The target is a DUF4440 domain-containing protein from Bacteroidota.

Target sequence: MKKILITLLCLVALNTYAQTPKDKQAILDVLESQRQEWNKGNVEAYMQGYAKSDSLLFVGKNGPTYGWQKTLDNYKKGYPDKAAMGLLTFGIKKIDFLNQDVAFVLGSWNVKRAQDELKGYFTLLLKKINGQWKIIVDHSS

Starting minibinder: SNEALARFYRREFEILFAEVERLVRAIFEKYGEPDEDAEEVIEVAYKIAKGFPEPSVRLLFLSETIRVFEAVLAQ

Here is the predicted structure of the unmutated complex.
Amino acid sequence: MKKILITLLCLVALNTYAQTPKDKQAILDVLESQRQEWNKGNVEAYMQGYAKSDSLLFVGKNGPTYGWQKTLDNYKKGYPDKAAMGLLTFGIKKIDFLNQDVAFVLGSWNVKRAQDELKGYFTLLLKKINGQWKIIVDHSS
Amino acid sequence: SNEALARFYRREFEILFAEVERLVRAIFEKYGEPDEDAEEVIEVAYKIAKGFPEPSVRLLFLSETIRVFEAVLAQ
Repeated sequence: MKKILITLLCLVALNTYAQTPKDKQAILDVLESQRQEWNKGNVEAYMQGYAKSDSLLFVGKNGPTYGWQKTLDNYKKGYPDKAAMGLLTFGIKKIDFLNQDVAFVLGSWNVKRAQDELKGYFTLLLKKINGQWKIIVDHSS
Repeated sequence: SNEALARFYRREFEILFAEVERLVRAIFEKYGEPDEDAEEVIEVAYKIAKGFPEPSVRLLFLSETIRVFEAVLAQ
């Protein structure tokens, strides 16, 4: 029994050590893909970083929005063209894993436009769904 | 604050590690194995967990260990 459990501890440790950097990079890749697609003016592709779910929660200045489609519709209203979308940059401050399938991200965002600059902070919850990290909660100020 | 976050990780570590201890002892009791061997496993688990420099990774290790040991106990 002792040898079996010690072997299992070592296997869990090895997996934890090897998997954690891969998951951090996968989450960073989701955010970088969103940044690139936003900067191309493609809000539908930007939305692929979010879980396609009626339970998706987006909290912005005007309060909560529930669902992937409603969130997309609100982005189209607020950012109707490439000039309104501007040039997006992120500053990632923290990535914490709550478990192997759930992560918390704290970051900043900046949108540079011809006439102004918008900026703020966000917190995200991401869940690994079918091997892919997707945003399930976004609170952006 | 850094102090509040450090307290959170320390408290969560203690809670999860106590569950690892409980599961190891329950497994050894179920299979009629020596208490001394259970304590060795617990010590190894502690040393491995503390070997991760990031507190959040320590919690990931303990959470996965709990899942694995729950499966062993259920067999």

All structures and binding effects described here are computed predictions; none has been measured.

What happens when the binder takes F69L + A74S? The modelled interaction holds steady. In the binder's third helix, F69 lies against target L5 and L9, whereas leucine reaches only L5. Position 74 makes no lasting contact either way. A smaller hydrophobic side chain seems tolerable at 69, and the starting design remains the current lead.

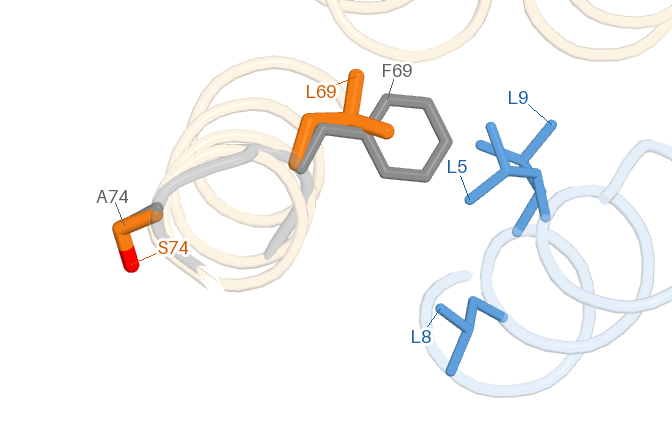
F69L + A74S near target L5, L8 and L9, with old side chains gray, new ones orange and target residues blue. Here and below, any dashes link polar atoms that lie close in one sampled model; only those that persist from model to model count as bonds in the text.

How does V41W + I48V, in the binder's second helix, fare? The modelled interaction gets weaker. Tryptophan trades valine's contacts with target K2 and L5 for L5, I6 and L9, while position 48 still meets L9. Binder F28, E40 and V44 each lose a contact, so the large ring may disturb its neighbors, though the shorter valine could also contribute.

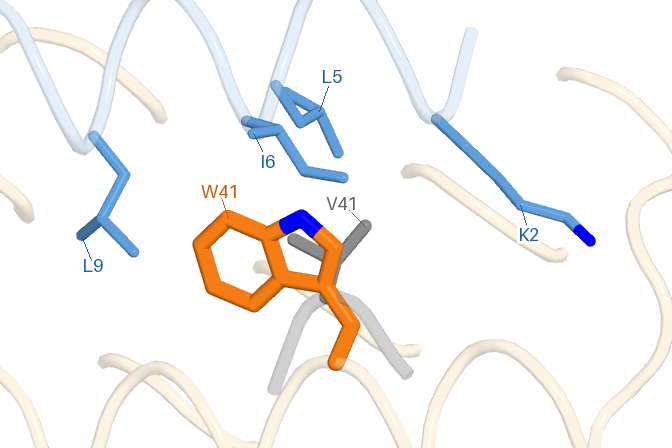
V41W with target K2, L5, I6 and L9.

What about F61Y + V68L in the third helix? Predicted binding hardly moves. Tyrosine keeps the ring's contacts with target V12 and A13, and both touches L9 and hydrogen-bonds to its backbone. Leucine at 68 gives up target L8 and only grazes V12. Gain and loss may cancel, and neither edit is kept.

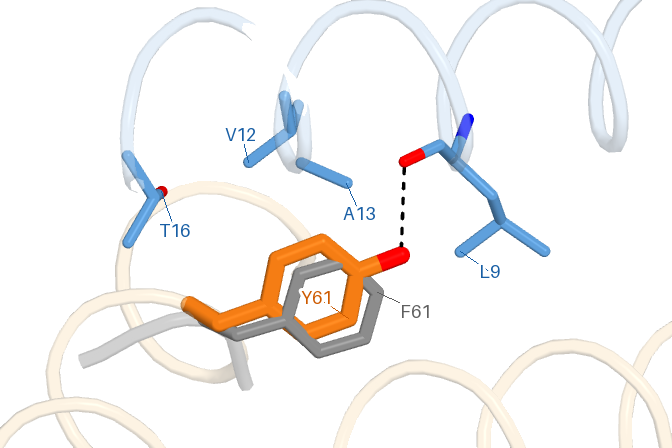
F61Y with target L9, V12, A13 and T16.

What does Y9N + Y31N do in the binder's first helix? It leaves the modelled interaction about the same. Position 9 loses its hydrogen bond to target D96, while asparagine at 31 still touches target M1. Neither tyrosine appears essential here.

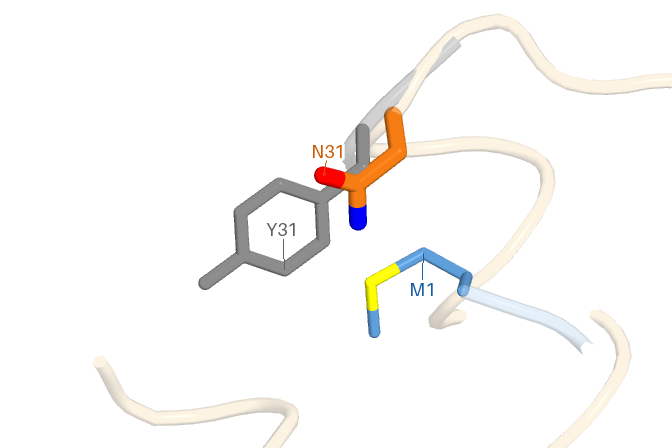
Y31N beside target M1.

And T65E, which puts a charge in the third helix? Again the prediction is level. Threonine touches target L9, and glutamate touches both L9 and V12. Its methylene groups may offer some hydrophobic contact, offset by the cost of a carboxylate near nonpolar residues.

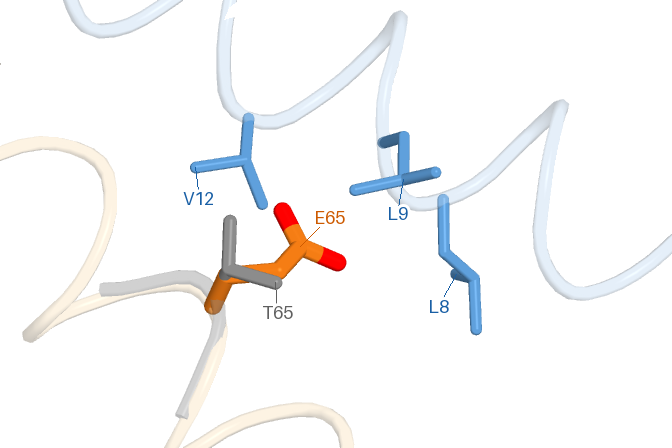
T65E with target L8, L9 and V12.

How does V57M + L60F, in the same helix, compare? The modelled interaction gets stronger, and this becomes the current lead. Valine only brushes target T16 and T20, whereas the longer methionine settles against T16 and Y17. Phenylalanine at 60 keeps target T16 and Q100, gives up N99, and adds Q19, T20 and F97. The ring thus spans the target's helix and a neighboring strand, plausibly filling space that leucine leaves open. This step alone cannot divide the credit.

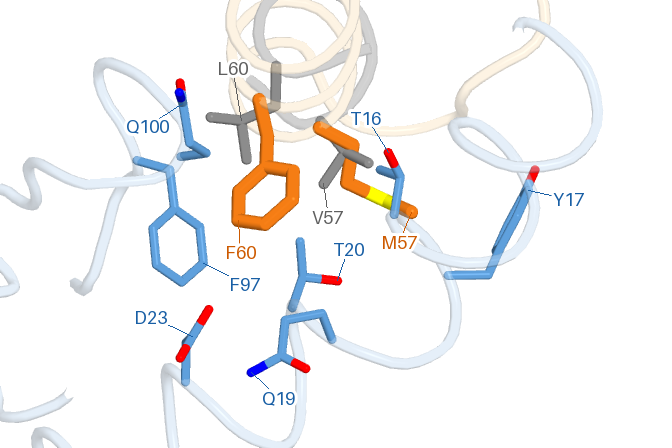
V57M + L60F with target T16, Y17, Q19, T20, D23, F97 and Q100.

What follows from E40A + P53L? The modelled interaction weakens. Alanine in the second helix cannot make glutamate's salt bridge to target K2, and the loop at 53 loses its faint touch on target Y17. Binder S63 also loses its hydrogen bonds to target Q100. The missing charge pair is a likely cause, but replacing a rigid loop proline could matter too.

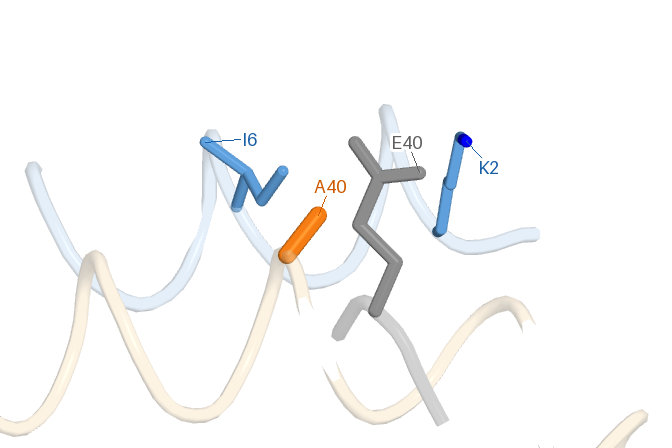
E40A near target K2 and I6.

What does Y31Q do by itself? The modelled interaction is essentially unchanged. Glutamine touches target M1, as tyrosine and asparagine do, suggesting that this spot at the tip of the target's chain needs no aromatic ring.

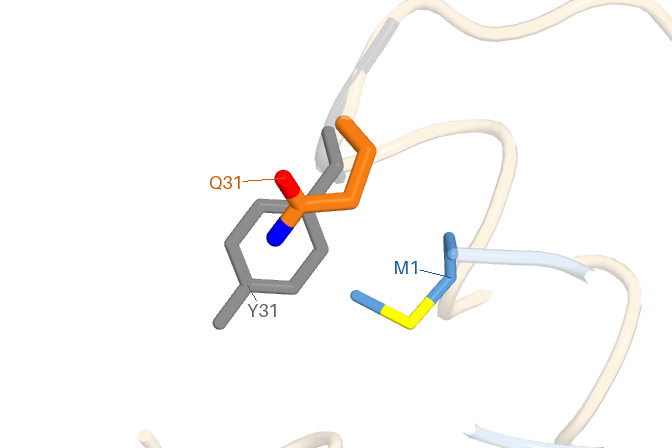
Y31Q beside target M1.

How do two methionines, I48M + L59M, fare? The modelled interaction comes out weaker. Position 48 adds target C10 to its contact with L9, and 59 stays against target L98. Elsewhere, binder V44 loses target I6, F60 loses T20, and Y9 loses its hydrogen bond to D96. Flexible methionines may hold the fit less well than the branched side chains they replace.

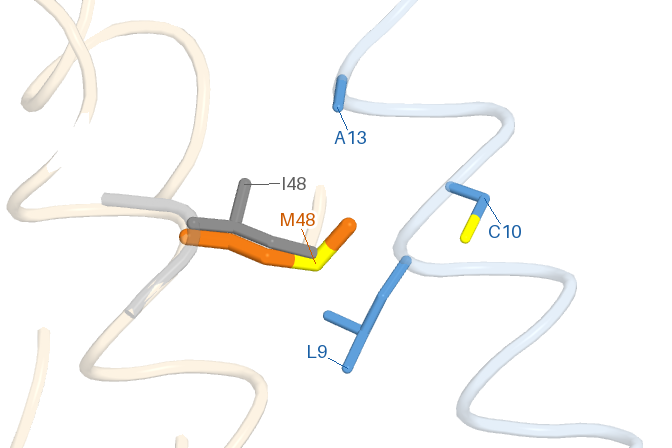
I48M with target L9, C10 and A13.

What is the effect of Y9L + F60H? It weakens the modelled interaction. Leucine at binder position 9 cannot hydrogen-bond to target D96 and only skims D96 and L98. The smaller, more polar histidine keeps target T16 and Q100 but loses Q19, T20 and F97. Since an earlier step gives up the D96 bond at no evident cost, position 60 is the likelier cause.

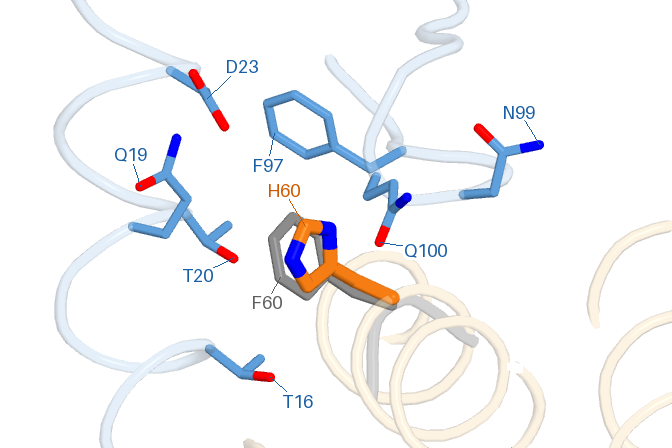
F60H with target T16, Q19, T20, D23, F97, N99 and Q100.

What about F28I, in the first helix? The modelled interaction stays about level. Phenylalanine covers target M1, K2 and L5, and isoleucine only L5. In the nearby binder loop, E36 gains hydrogen bonds to the backbone of target M1 and K2 as E33 and D37 lose contacts, which may compensate. The current lead keeps F28.

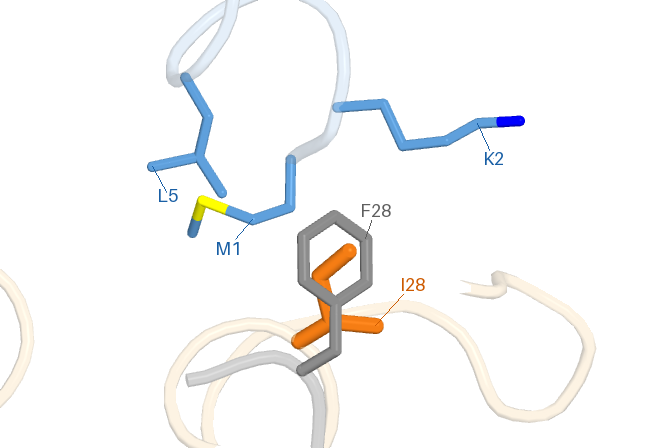
F28I with target M1, K2 and L5.

And I27F + F28T? Here the modelled interaction gets weaker. Phenylalanine at 27 meets the same target M1 and L5 as isoleucine, but threonine at 28 has no stable contact. Read alongside F28I, this suggests that 28 needs a hydrophobic side chain able to reach target L5, although an effect of I27F is not excluded.

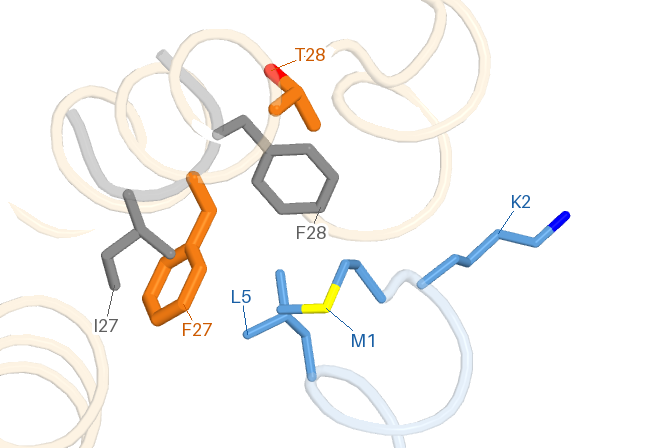
I27F + F28T with target M1, K2 and L5.

Where does Y9T + F69W lead? To a much weaker modelled interaction. Threonine loses target D96, and tryptophan keeps target L5 and L9 but loses L8, which F69 touches in the current lead. Binder S63 also loses its hydrogen bonds to target Q100. Given the tolerance for asparagine at 9 and leucine at 69, an oversized tryptophan is the main suspect, though it is not tested alone.

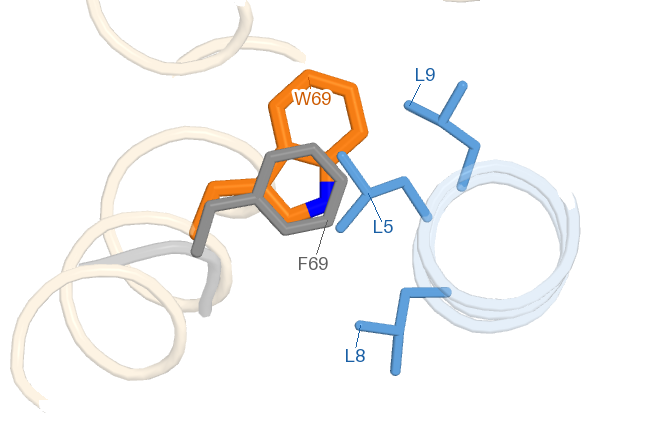
F69W with target L5, L8 and L9.

How does E33D + T65V turn out? The modelled interaction strengthens, giving a new current lead. The shorter aspartate in the loop retains only a glancing contact with target M1, and binder D37 loses its salt bridge to target K2. Valine, however, rests against target L9 and V12, which threonine in the previous lead scarcely reaches. Swapping a hydroxyl for a methyl suits this nonpolar patch and is the more plausible source of the gain, although both edits go forward together.

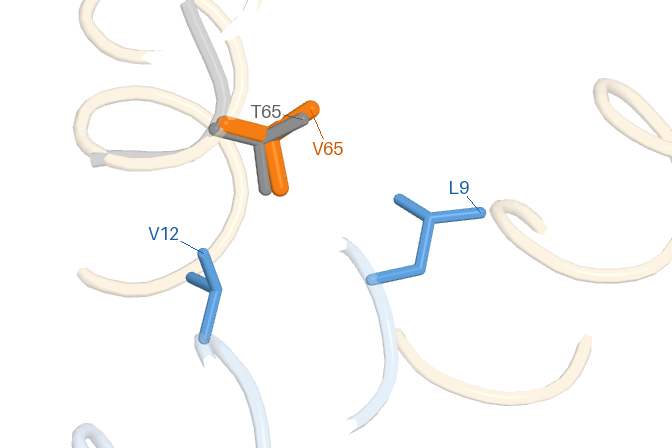
T65V with target L9 and V12.

What does F60L, a return to the starting residue, do? The modelled interaction gets weaker. Leucine keeps target F97 and Q100 and adds N99, but loses T16, Q19 and T20 on the target's helix. Binder M57 also slips off target T16. This single edit shows that phenylalanine contributes to the predicted binding, probably by bridging helix and strand.

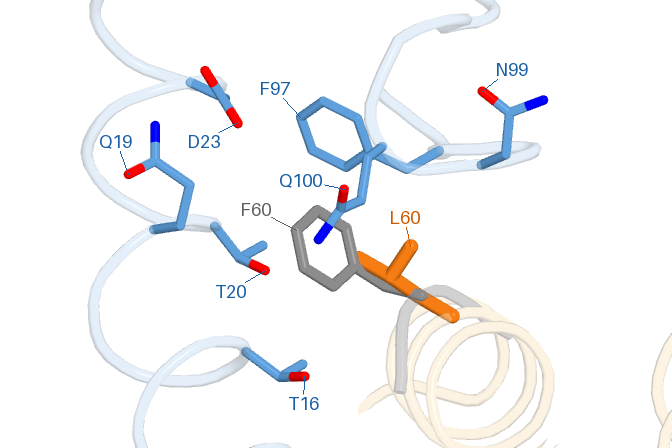
F60L with target T16, Q19, T20, D23, F97, N99 and Q100.

What comes of E36P + F69Y? A weaker modelled interaction. In the current lead, loop residue E36 hydrogen-bonds to the backbone of target M1 and K2, and proline loses both. Tyrosine keeps target L5, L8 and L9 and adds a hydrogen bond to the backbone of L5. Either the lost loop contacts or a hydroxyl among leucines could be responsible.

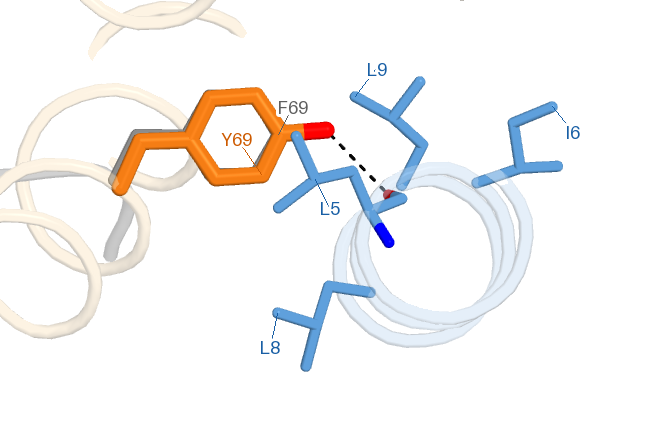
F69Y with target L5, I6, L8 and L9.

How does A45W fare in the second helix? The modelled interaction becomes far weaker. Alanine sits directly against target L9, and with tryptophan the binder cannot be placed reliably on the target. There are no trustworthy new contacts to read, but the simplest inference is that the ring has no room.

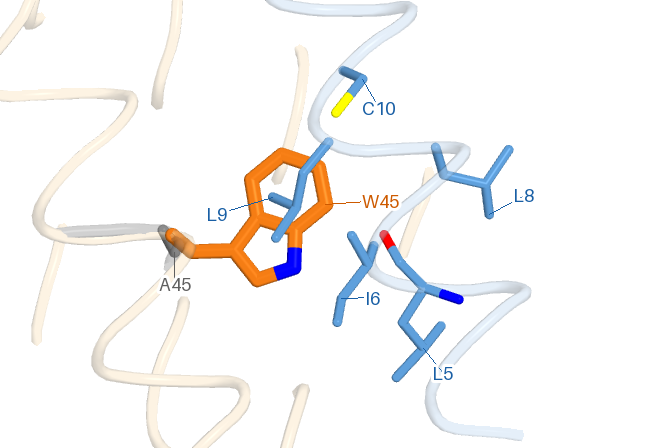
A45W, laid onto the earlier design's pose, with target L5, I6, L8, L9 and C10.

What about E64G, in the third helix? The modelled interaction gets much stronger, and the edit is kept. Glutamate lies against target V12, whereas glycine makes only faint contact with V12 and Q100. Binder V44 gains target L9 and V68 gains V12, while S63 loses a hydrogen bond to Q100. These small shifts do not fully explain so large a gain. Removing a charged side chain from beside a hydrophobic surface may let the helices fit together better, despite glycine's usual cost to helix stability.

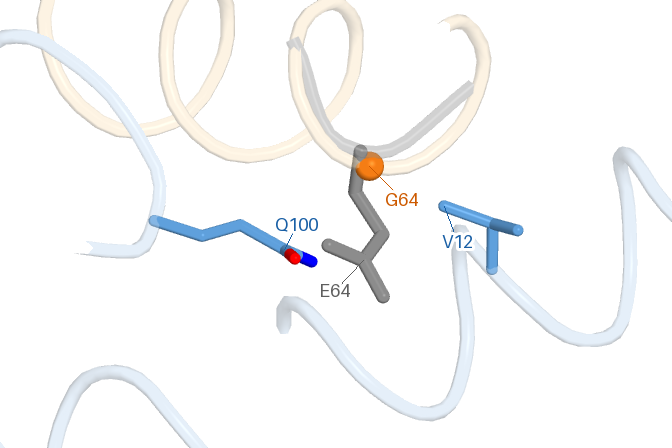
E64G with target V12 and Q100.

This design is the best overall. It carries E33D + V57M + L60F + E64G + T65V, has a confidently modelled interface, and is predicted to bind far more strongly than the start.

Final sequence: SNEALARFYRREFEILFAEVERLVRAIFEKYGDPDEDAEEVIEVAYKIAKGFPEPSMRLFFLSGVIRVFEAVLAQ

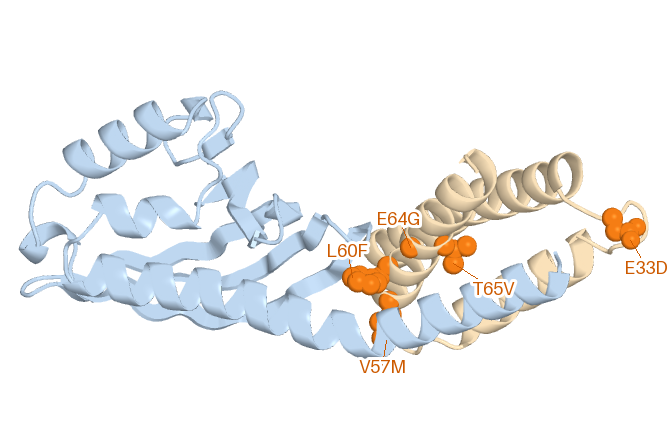
The final complex, with the target pale blue, the binder pale orange and side chains that differ from the start as orange spheres.

The predictions favor a binder that wraps the target's hydrophobic helix, along L5, I6, L8, L9, V12 and A13, in well-fitted nonpolar side chains. That means phenylalanine or isoleucine at binder position 28, a small alanine at 45, valine at 65 and phenylalanine at 69, supported by V41, V44, I48, F61 and V68. Farther along, they favor F60 spanning target T16, Q19, T20 and F97, with M57 beside it on T16 and Y17, and glycine over glutamate at 64.

Polar contacts line the edges of the final model: binder E36 and E40 meet the target's M1 and K2, E54 pairs with target K24, and S63 and R67 engage target Q100 and D101. Most are not tested individually, and binder positions 9 and 31 look less demanding. The predictions argue most clearly against tryptophan at 45 and leucine at 60. Paired edits also counsel against tryptophan at 41 or 69, histidine at 60, threonine at 28, and removing the glutamates at 36 and 40.